# Designing an antibody against a DUF6894 protein

A tryptophan on a helix, offering a broad aromatic face, was the most distinctive residue of this site, which also included a short strand and several acidic side chains. The target was a DUF6894 domain-containing protein from *Microvirga aerilata*.

Target sequence: MPRYFFNVHIGSDVLGDPDGQDLRDPDQAWEVAKAMAQNLMQTKFEQPINWASSHIEVKDQADEIILEFPFLEAIQIDTQPH

Starting antibody Fv: VH: EVQLVQSGAEVKKPGASVKVSCKASGYTFTDYYIYWVRQAPGQGLEWIGEIDPEDGGANFNEKFKSRATLTVDTSTSTAYLELSSLRSEDTAVYYCARKSTRPYWGQGTLVTVSS VL: DIQMTQSPSSLSASVGDRVTITCKASQNVRFRLAWFQQKPGKAPKGLIYSATLLESGVPSRFSGSGSGTDFTLTISSLQPEDFATYYCQQDYSTAVTFGQGTKVEIK

Folding the sequences together gives this model.
Amino acid sequence: MPRYFFNVHIGSDVLGDPDGQDLRDPDQAWEVAKAMAQNLMQTKFEQPINWASSHIEVKDQADEIILEFPFLEAIQIDTQPH
Amino acid sequence: EVQLVQSGAEVKKPGASVKVSCKASGYTFTDYYIYWVRQAPGQGLEWIGEIDPEDGGANFNEKFKSRATLTVDTSTSTAYLELSSLRSEDTAVYYCARKSTRPYWGQGTLVTVSS
Amino acid sequence: DIQMTQSPSSLSASVGDRVTITCKASQNVRFRLAWFQQKPGKAPKGLIYSATLLESGVPSRFSGSGSGTDFTLTISSLQPEDFATYYCQQDYSTAVTFGQGTKVEIK
């Protein structure tokens, strides 16, 4: 399975992902990034976070950027699932 | 560098068939689907179908399914589109492209169908 | 099939203008959205991949935004070489589909 790395960008700060995660494809990586974003936005931090300017950068083992998940995408209004 | 080089322009009569080639280089050919699109003069882009070079499996736009055949030759890293029962409406530039997060396109092949 | 609807179909603009082109998908395509530039007689050239990521060698005046169903291509300061037709493309579904194109013309 391909390995993907989820680097969290909060302003100019970067929380790296040294271990990565083995996933089927980039579509699964998008879902993982969404879940990470939802979890992080529920976490209390010592200072306020500007989520509108933050994203999760997903890279592969070749250091290629596969996608960027904007934090605001995890809180977009969706219709009831199914 | 990734390159997709297509065969030259074709002039065909209605009812004939055409076979366009797309030779890939600069990457592992079997790792990515190849898809085909066409563009009639003054028109937008229309997807024809795609092929998995690893096993030859293909998916088609229903509009073309009865007339289009997609094949590959992995020994030459070449994909082929064959379109049969040509009509004047099939006059277009035909493109191959690598299906990836960063798609790469061939230079296009003009196919002219006229009596 | 997932239908892609671009707005506007054409526009006239002057060098230096900010240009915004939108693309709406009939179904959620997540990040699987690309933007292409095409000049007459040329193959489409990739500008933006994965909705927001700039292709190599593409000037930073180009940017993409959006996810899911609503996407935007922005040219912050239009240059003479930017007069072209722009297409969005989704490849989330098996059938790859394109917007109808947006022609950007010199005013």

HC and LC denote the antibody's heavy and light chains, each numbered sequentially. All structures and binding effects were computed estimates that would need confirming by experiment.

## 1. LC position 51

Mutating LC alanine 51 to arginine was predicted to improve binding greatly. The starting antibody had no reliable placement on the target. Now Arg51, in CDR-L2, lay against target Trp30, hydrogen-bonded to the Glu68 backbone and formed a salt bridge with Glu73. Its long, positive side chain probably suited this aromatic and acidic patch. This became the running best.

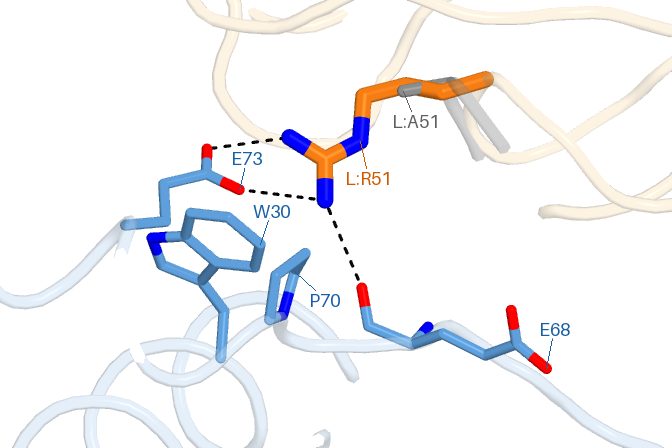
LC alanine 51 (gray) to arginine (orange), with target Trp30, Glu68 and Glu73 (blue). Throughout, dashed lines are the polar contacts of just the one model drawn; the discussion ignores those that don't recur across predictions.

## 2. HC position 58, LC positions 51 and 53

Combining HC alanine 58 to threonine, LC arginine 51 to lysine and LC leucine 53 to isoleucine was inferior by the score. HC position 58 made no stable contact either way, and LC Ile53 retained leucine's partners. LC Lys51 kept only the bridge to target Glu73. Elsewhere, LC Thr52 gained a hydrogen bond to target Glu68, and LC Arg32 stopped packing against Asp27. This step alone could not apportion blame.

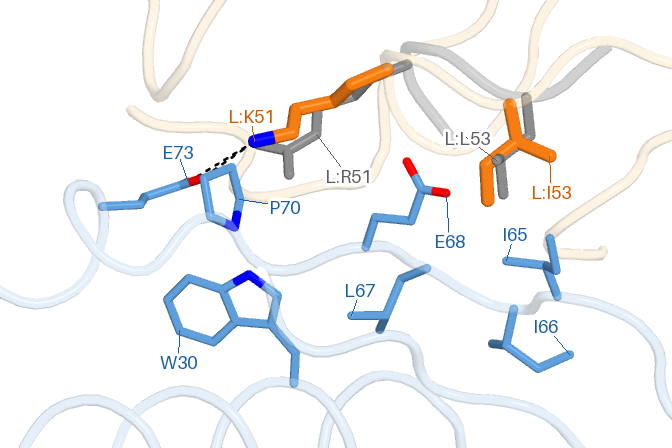
LC arginine 51 to lysine and leucine 53 to isoleucine, with target Trp30, Leu67 and Glu73.

## 3. LC position 50

With LC serine 50 to isoleucine, the modelled interface deteriorated sharply. Ser50, in CDR-L2, had hydrogen-bonded to the backbone of target Ile66 and rested against Leu67. The variant could not be placed reliably, perhaps because isoleucine added bulk and removed the hydroxyl.

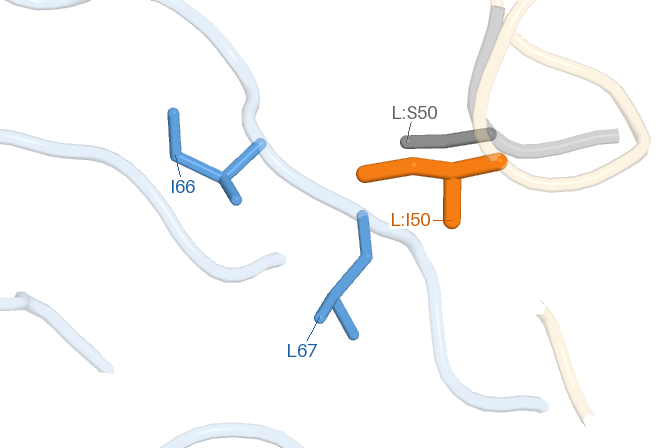
LC serine 50 to isoleucine, overlaid on the earlier pose beside target Ile66 and Leu67.

## 4. LC position 50

LC serine 50 to tyrosine was predicted to impair binding severely, leaving no convincing complex. Tyrosine has a hydroxyl, but its ring probably held it too far out to reproduce serine's bond to the target backbone.

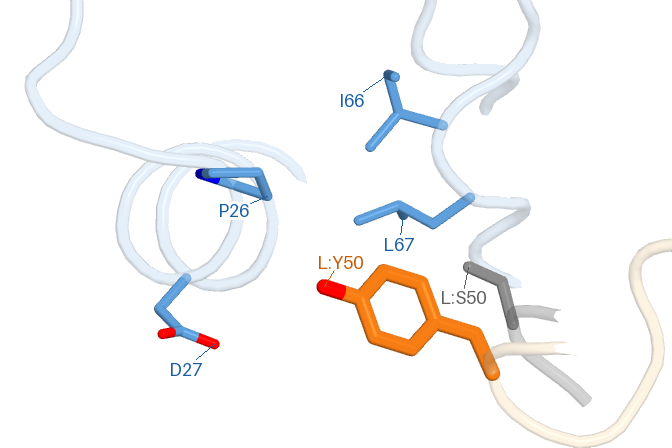
LC serine 50 to tyrosine, overlaid on the earlier pose with target Pro26, Asp27, Ile66 and Leu67.

## 5. LC positions 31, 32 and 50

A variant carrying LC phenylalanine 31 to methionine, arginine 32 to glycine and serine 50 to isoleucine was predicted to bind far more weakly, with no dependable pose. In CDR-L1, Phe31 had packed against target Pro26, Asp27, Trp30 and Leu67, while Arg32 had paired with Asp27. Since LC Ile50 was disruptive alone, the cost of the other mutations remained unknown.

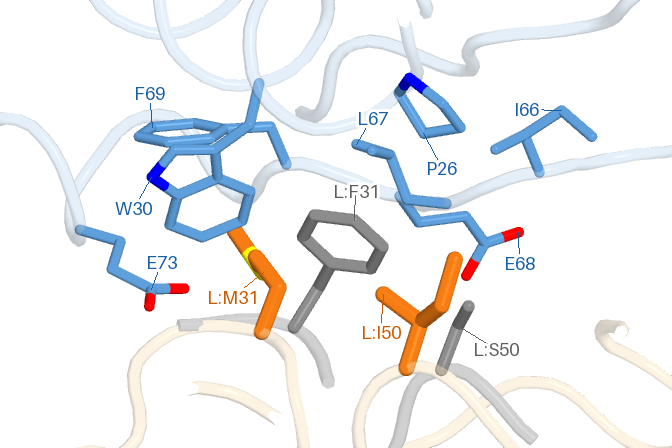
LC phenylalanine 31 to methionine and serine 50 to isoleucine, overlaid on the earlier pose with target Pro26, Trp30 and Leu67.

## 6. HC position 101, LC positions 32 and 50

HC threonine 101 to valine, with LC arginine 32 to lysine and serine 50 to lysine, was far inferior by the score. No trustworthy pose emerged. HC Thr101 had only grazed target Pro26 and Ile66, and LC Lys32 preserved the charge that had matched Asp27. Losing LC Ser50 was therefore a plausible cause, though not isolated here.

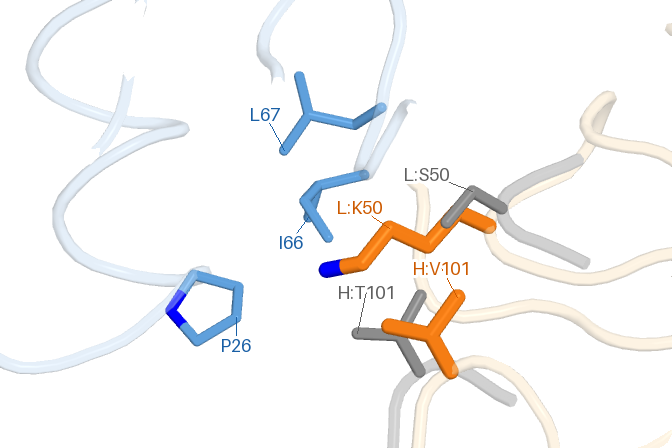
HC threonine 101 to valine and LC serine 50 to lysine, overlaid on the earlier pose with target Pro26, Ile66 and Leu67.

## 7. HC positions 101 and 102, LC position 53

After HC threonine 101 to isoleucine, HC arginine 102 to tyrosine and LC leucine 53 to tyrosine, the modelled interface deteriorated greatly and its geometry became uncertain. HC Arg102 had formed a salt bridge with target Glu64, and LC Leu53 had lain along Ile65, Leu67 and Glu68. Lost charge or added bulk could have been responsible.

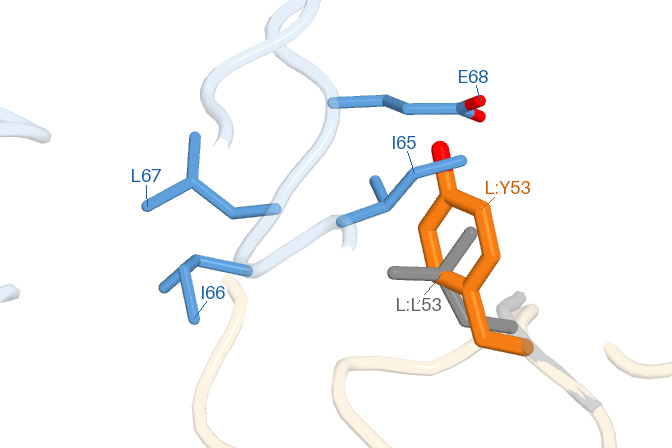
LC leucine 53 to tyrosine, overlaid on the earlier pose along target Ile65 to Glu68.

## 8. LC position 53

Alone, LC leucine 53 to isoleucine left predicted binding essentially unchanged. Both aliphatic isomers packed against target Ile65, Leu67 and Glu68. An added hydrogen bond from LC Thr52 to Glu68 brought no evident benefit, and the running best kept leucine.

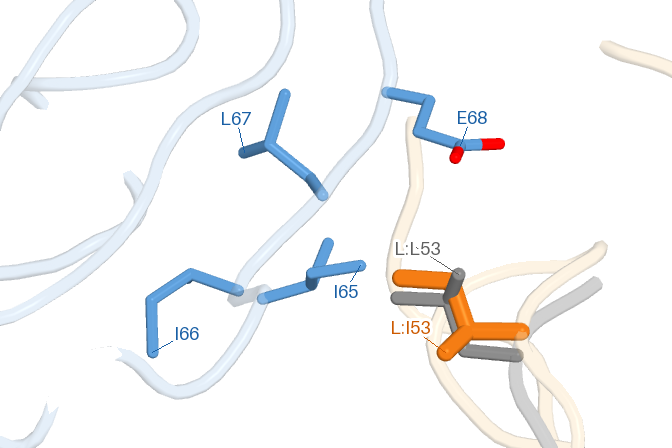
LC leucine 53 to isoleucine, along target Ile65 to Glu68.

## 9. LC position 50

LC serine 50 to alanine was predicted to impair binding. Alanine still touched target Leu67 but could not hydrogen-bond to Ile66. The penalty was smaller than with isoleucine or tyrosine, suggesting that both small size and the hydroxyl mattered.

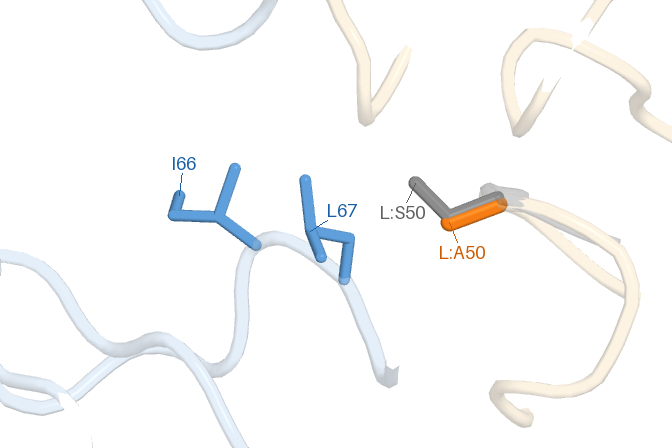
LC serine 50 to alanine, beside target Ile66 and Leu67.

## 10. LC position 30

With LC arginine 30 to tyrosine, the antibody was predicted to bind much more weakly. Either side chain at this CDR-L1 position packed against target Trp30, although LC Arg32 lost its packing against Asp27. The contacts did not fully explain so large a drop; removing positive charge near an acidic surface may have contributed.

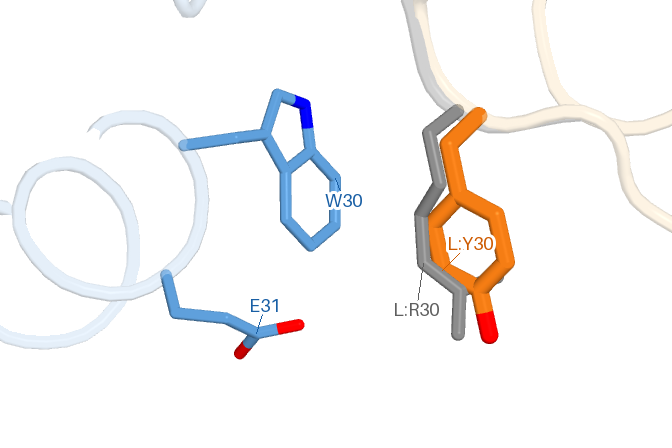
LC arginine 30 to tyrosine, beside target Trp30 and Glu31.

## 11. HC position 102, LC positions 30 and 50

This step combined HC arginine 102 to tyrosine, LC arginine 30 to phenylalanine and LC serine 50 to glycine, and was far inferior by the score. HC Tyr102 gave up the bridge to target Glu64, LC Phe30 merely brushed Trp30, and LC Gly50 made no lasting contact. Any of these losses could have mattered.

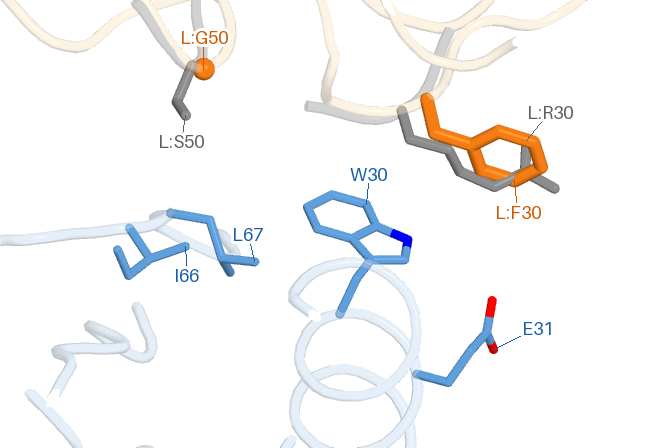
LC arginine 30 to phenylalanine and serine 50 to glycine, with target Trp30, Glu31, Ile66 and Leu67.

## 12. LC positions 31, 49 and 50

Together, LC phenylalanine 31 to arginine, tyrosine 49 to valine and serine 50 to valine were predicted to impair binding greatly, yielding no credible pose. Framework Tyr49 and Ser50 had hydrogen-bonded to the target backbone at Ile65 and Ile66, which valine side chains cannot do. The ring of LC Phe31 disappeared too, so the causes could not be separated.

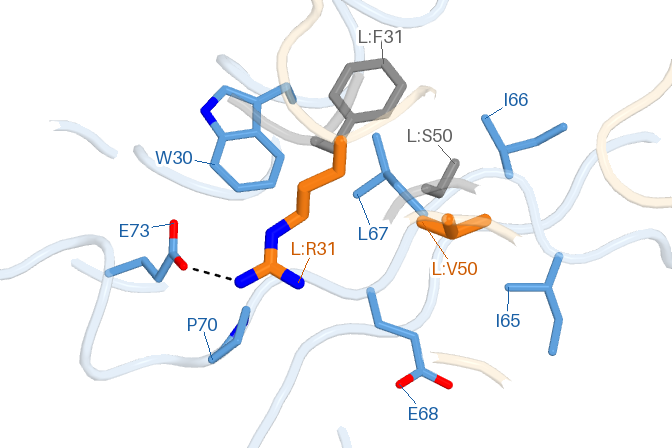
LC phenylalanine 31 to arginine and serine 50 to valine, overlaid on the earlier pose with target Trp30, Ile66 and Leu67.

## 13. LC position 51

With only LC arginine 51 to lysine, the modelled interface deteriorated. Lysine kept the salt bridge with target Glu73 but lost the Trp30 packing and the Glu68 backbone bond. Arginine's flat guanidinium group apparently supplied more than charge, which could also explain step 2.

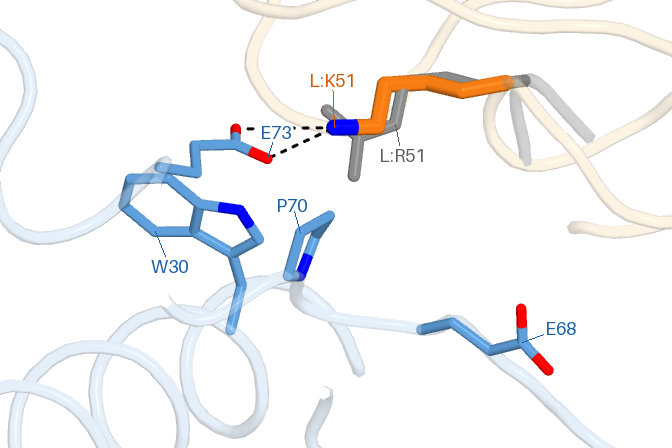
LC arginine 51 to lysine, with target Trp30, Glu68 and Glu73.

## 14. HC position 101

HC threonine 101 to proline gave a design predicted to bind more tightly. Where threonine had skimmed target Pro26 and Ile66, proline packed against both. HC Arg102 gained packing against target Glu64 and HC Tyr104 a hydrogen bond to it, although LC Arg32 lost packing against Asp27. The nonpolar ring probably fitted this patch and may have steadied CDR-H3. This became the running best.

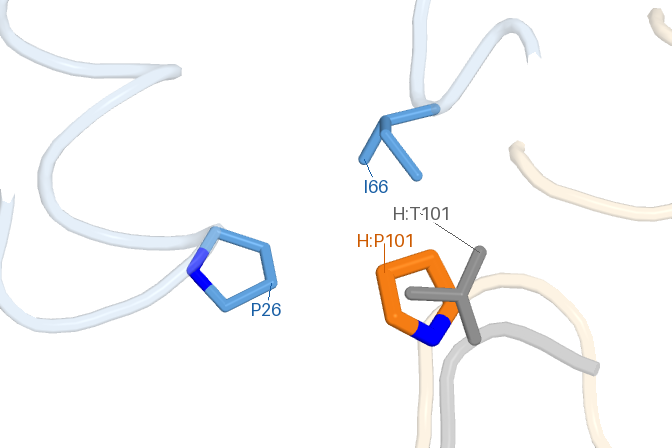
HC threonine 101 to proline, beside target Pro26 and Ile66.

## 15. HC position 102

HC arginine 102 to aspartate was predicted to impair binding drastically. Arginine had packed against target Glu64 and paired with its charge. Aspartate presumably replaced attraction with repulsion, and no reliable pose remained.

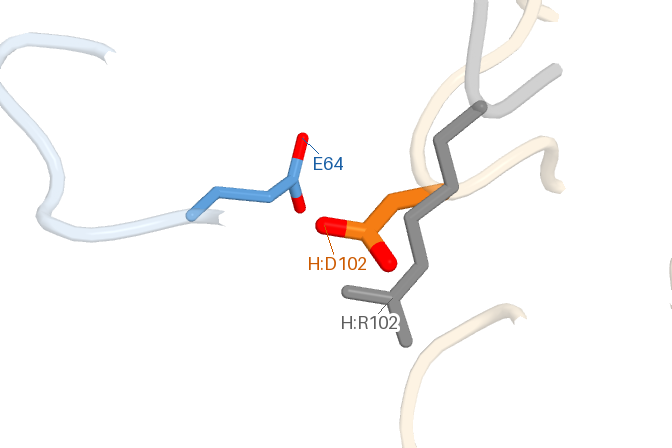
HC arginine 102 to aspartate, overlaid on the earlier pose beside target Glu64.

## 16. LC position 53

Changing LC leucine 53 to glutamine proved inferior by the score. Glutamine retained target Ile65 and Glu68 but lost Leu67, as did LC Ser50. The Glu64 contacts gained in step 14 also vanished, and a new salt bridge from LC Arg30 to target Glu31 did not compensate. A polar amide seemed poorly suited to this hydrophobic stretch.

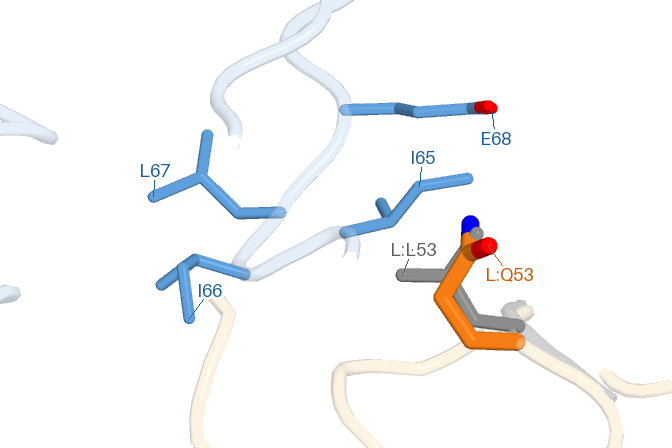
LC leucine 53 to glutamine, along target Ile65 to Glu68.

## 17. LC positions 53, 91 and 92

With LC leucine 53 to isoleucine, aspartate 91 to threonine and tyrosine 92 to phenylalanine, the modelled interface improved, and all three were kept. Local contacts did not explain why. Ile53 retained leucine's partners, while in CDR-L3 position 91 still lacked a stable contact and position 92 still only grazed target Asp27.

The gains lay elsewhere: HC Asp31 packed against target Pro2, HC Tyr32 against Pro26, and HC Arg98 formed a salt bridge with Glu64. LC Ile53 had been neutral earlier, hinting at a role for the CDR-L3 mutations, but neither was tested alone.

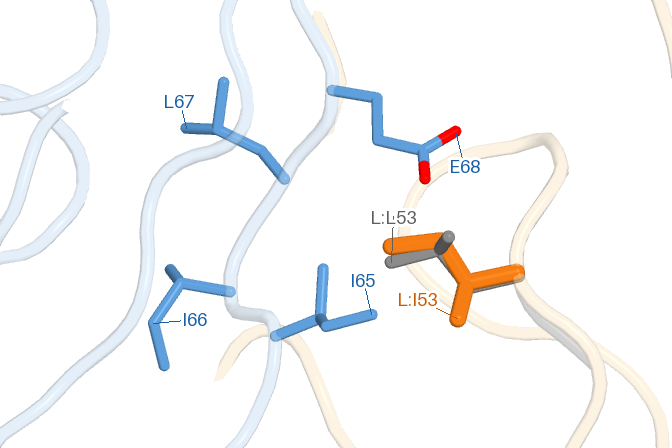
LC leucine 53 to isoleucine, with target Ile65, Leu67 and Glu68.

## What the predictions favored

The overall best came from step 17 and was predicted to bind far more tightly than the start. It carried HC Pro101 and LC Arg51, Ile53, Thr91 and Phe92.

Final sequences: VH: EVQLVQSGAEVKKPGASVKVSCKASGYTFTDYYIYWVRQAPGQGLEWIGEIDPEDGGANFNEKFKSRATLTVDTSTSTAYLELSSLRSEDTAVYYCARKSPRPYWGQGTLVTVSS VL: DIQMTQSPSSLSASVGDRVTITCKASQNVRFRLAWFQQKPGKAPKGLIYSRTILESGVPSRFSGSGSGTDFTLTISSLQPEDFATYYCQQTFSTAVTFGQGTKVEIK

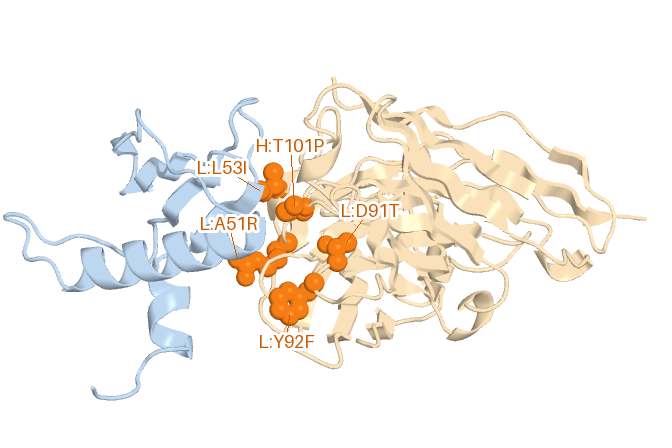
The final complex, with the target pale blue, the antibody pale orange and mutated side chains as orange spheres.

Along the target strand, the predictions favored a small hydroxyl side chain at LC 50, leucine or isoleucine at LC 53, and proline at HC 101 against target Pro26 and Ile66. LC Tyr49 added a backbone hydrogen bond and LC Phe31 covered target Pro26, Trp30 and Leu67, though neither was varied alone.

Around this core, they favored arginines facing target acids. LC Arg51 met Glu73 and the Glu68 backbone, although its Trp30 packing was absent from the final model. LC Arg30 met Glu31 and Trp30, LC Arg32 met Asp27, and HC Arg98 and Arg102 shared Glu64.

The predictions argued against enlarging LC Ser50 or removing its hydroxyl, and against lysine at LC 51, tyrosine at LC 30, glutamine at LC 53 and negative charge at HC 102.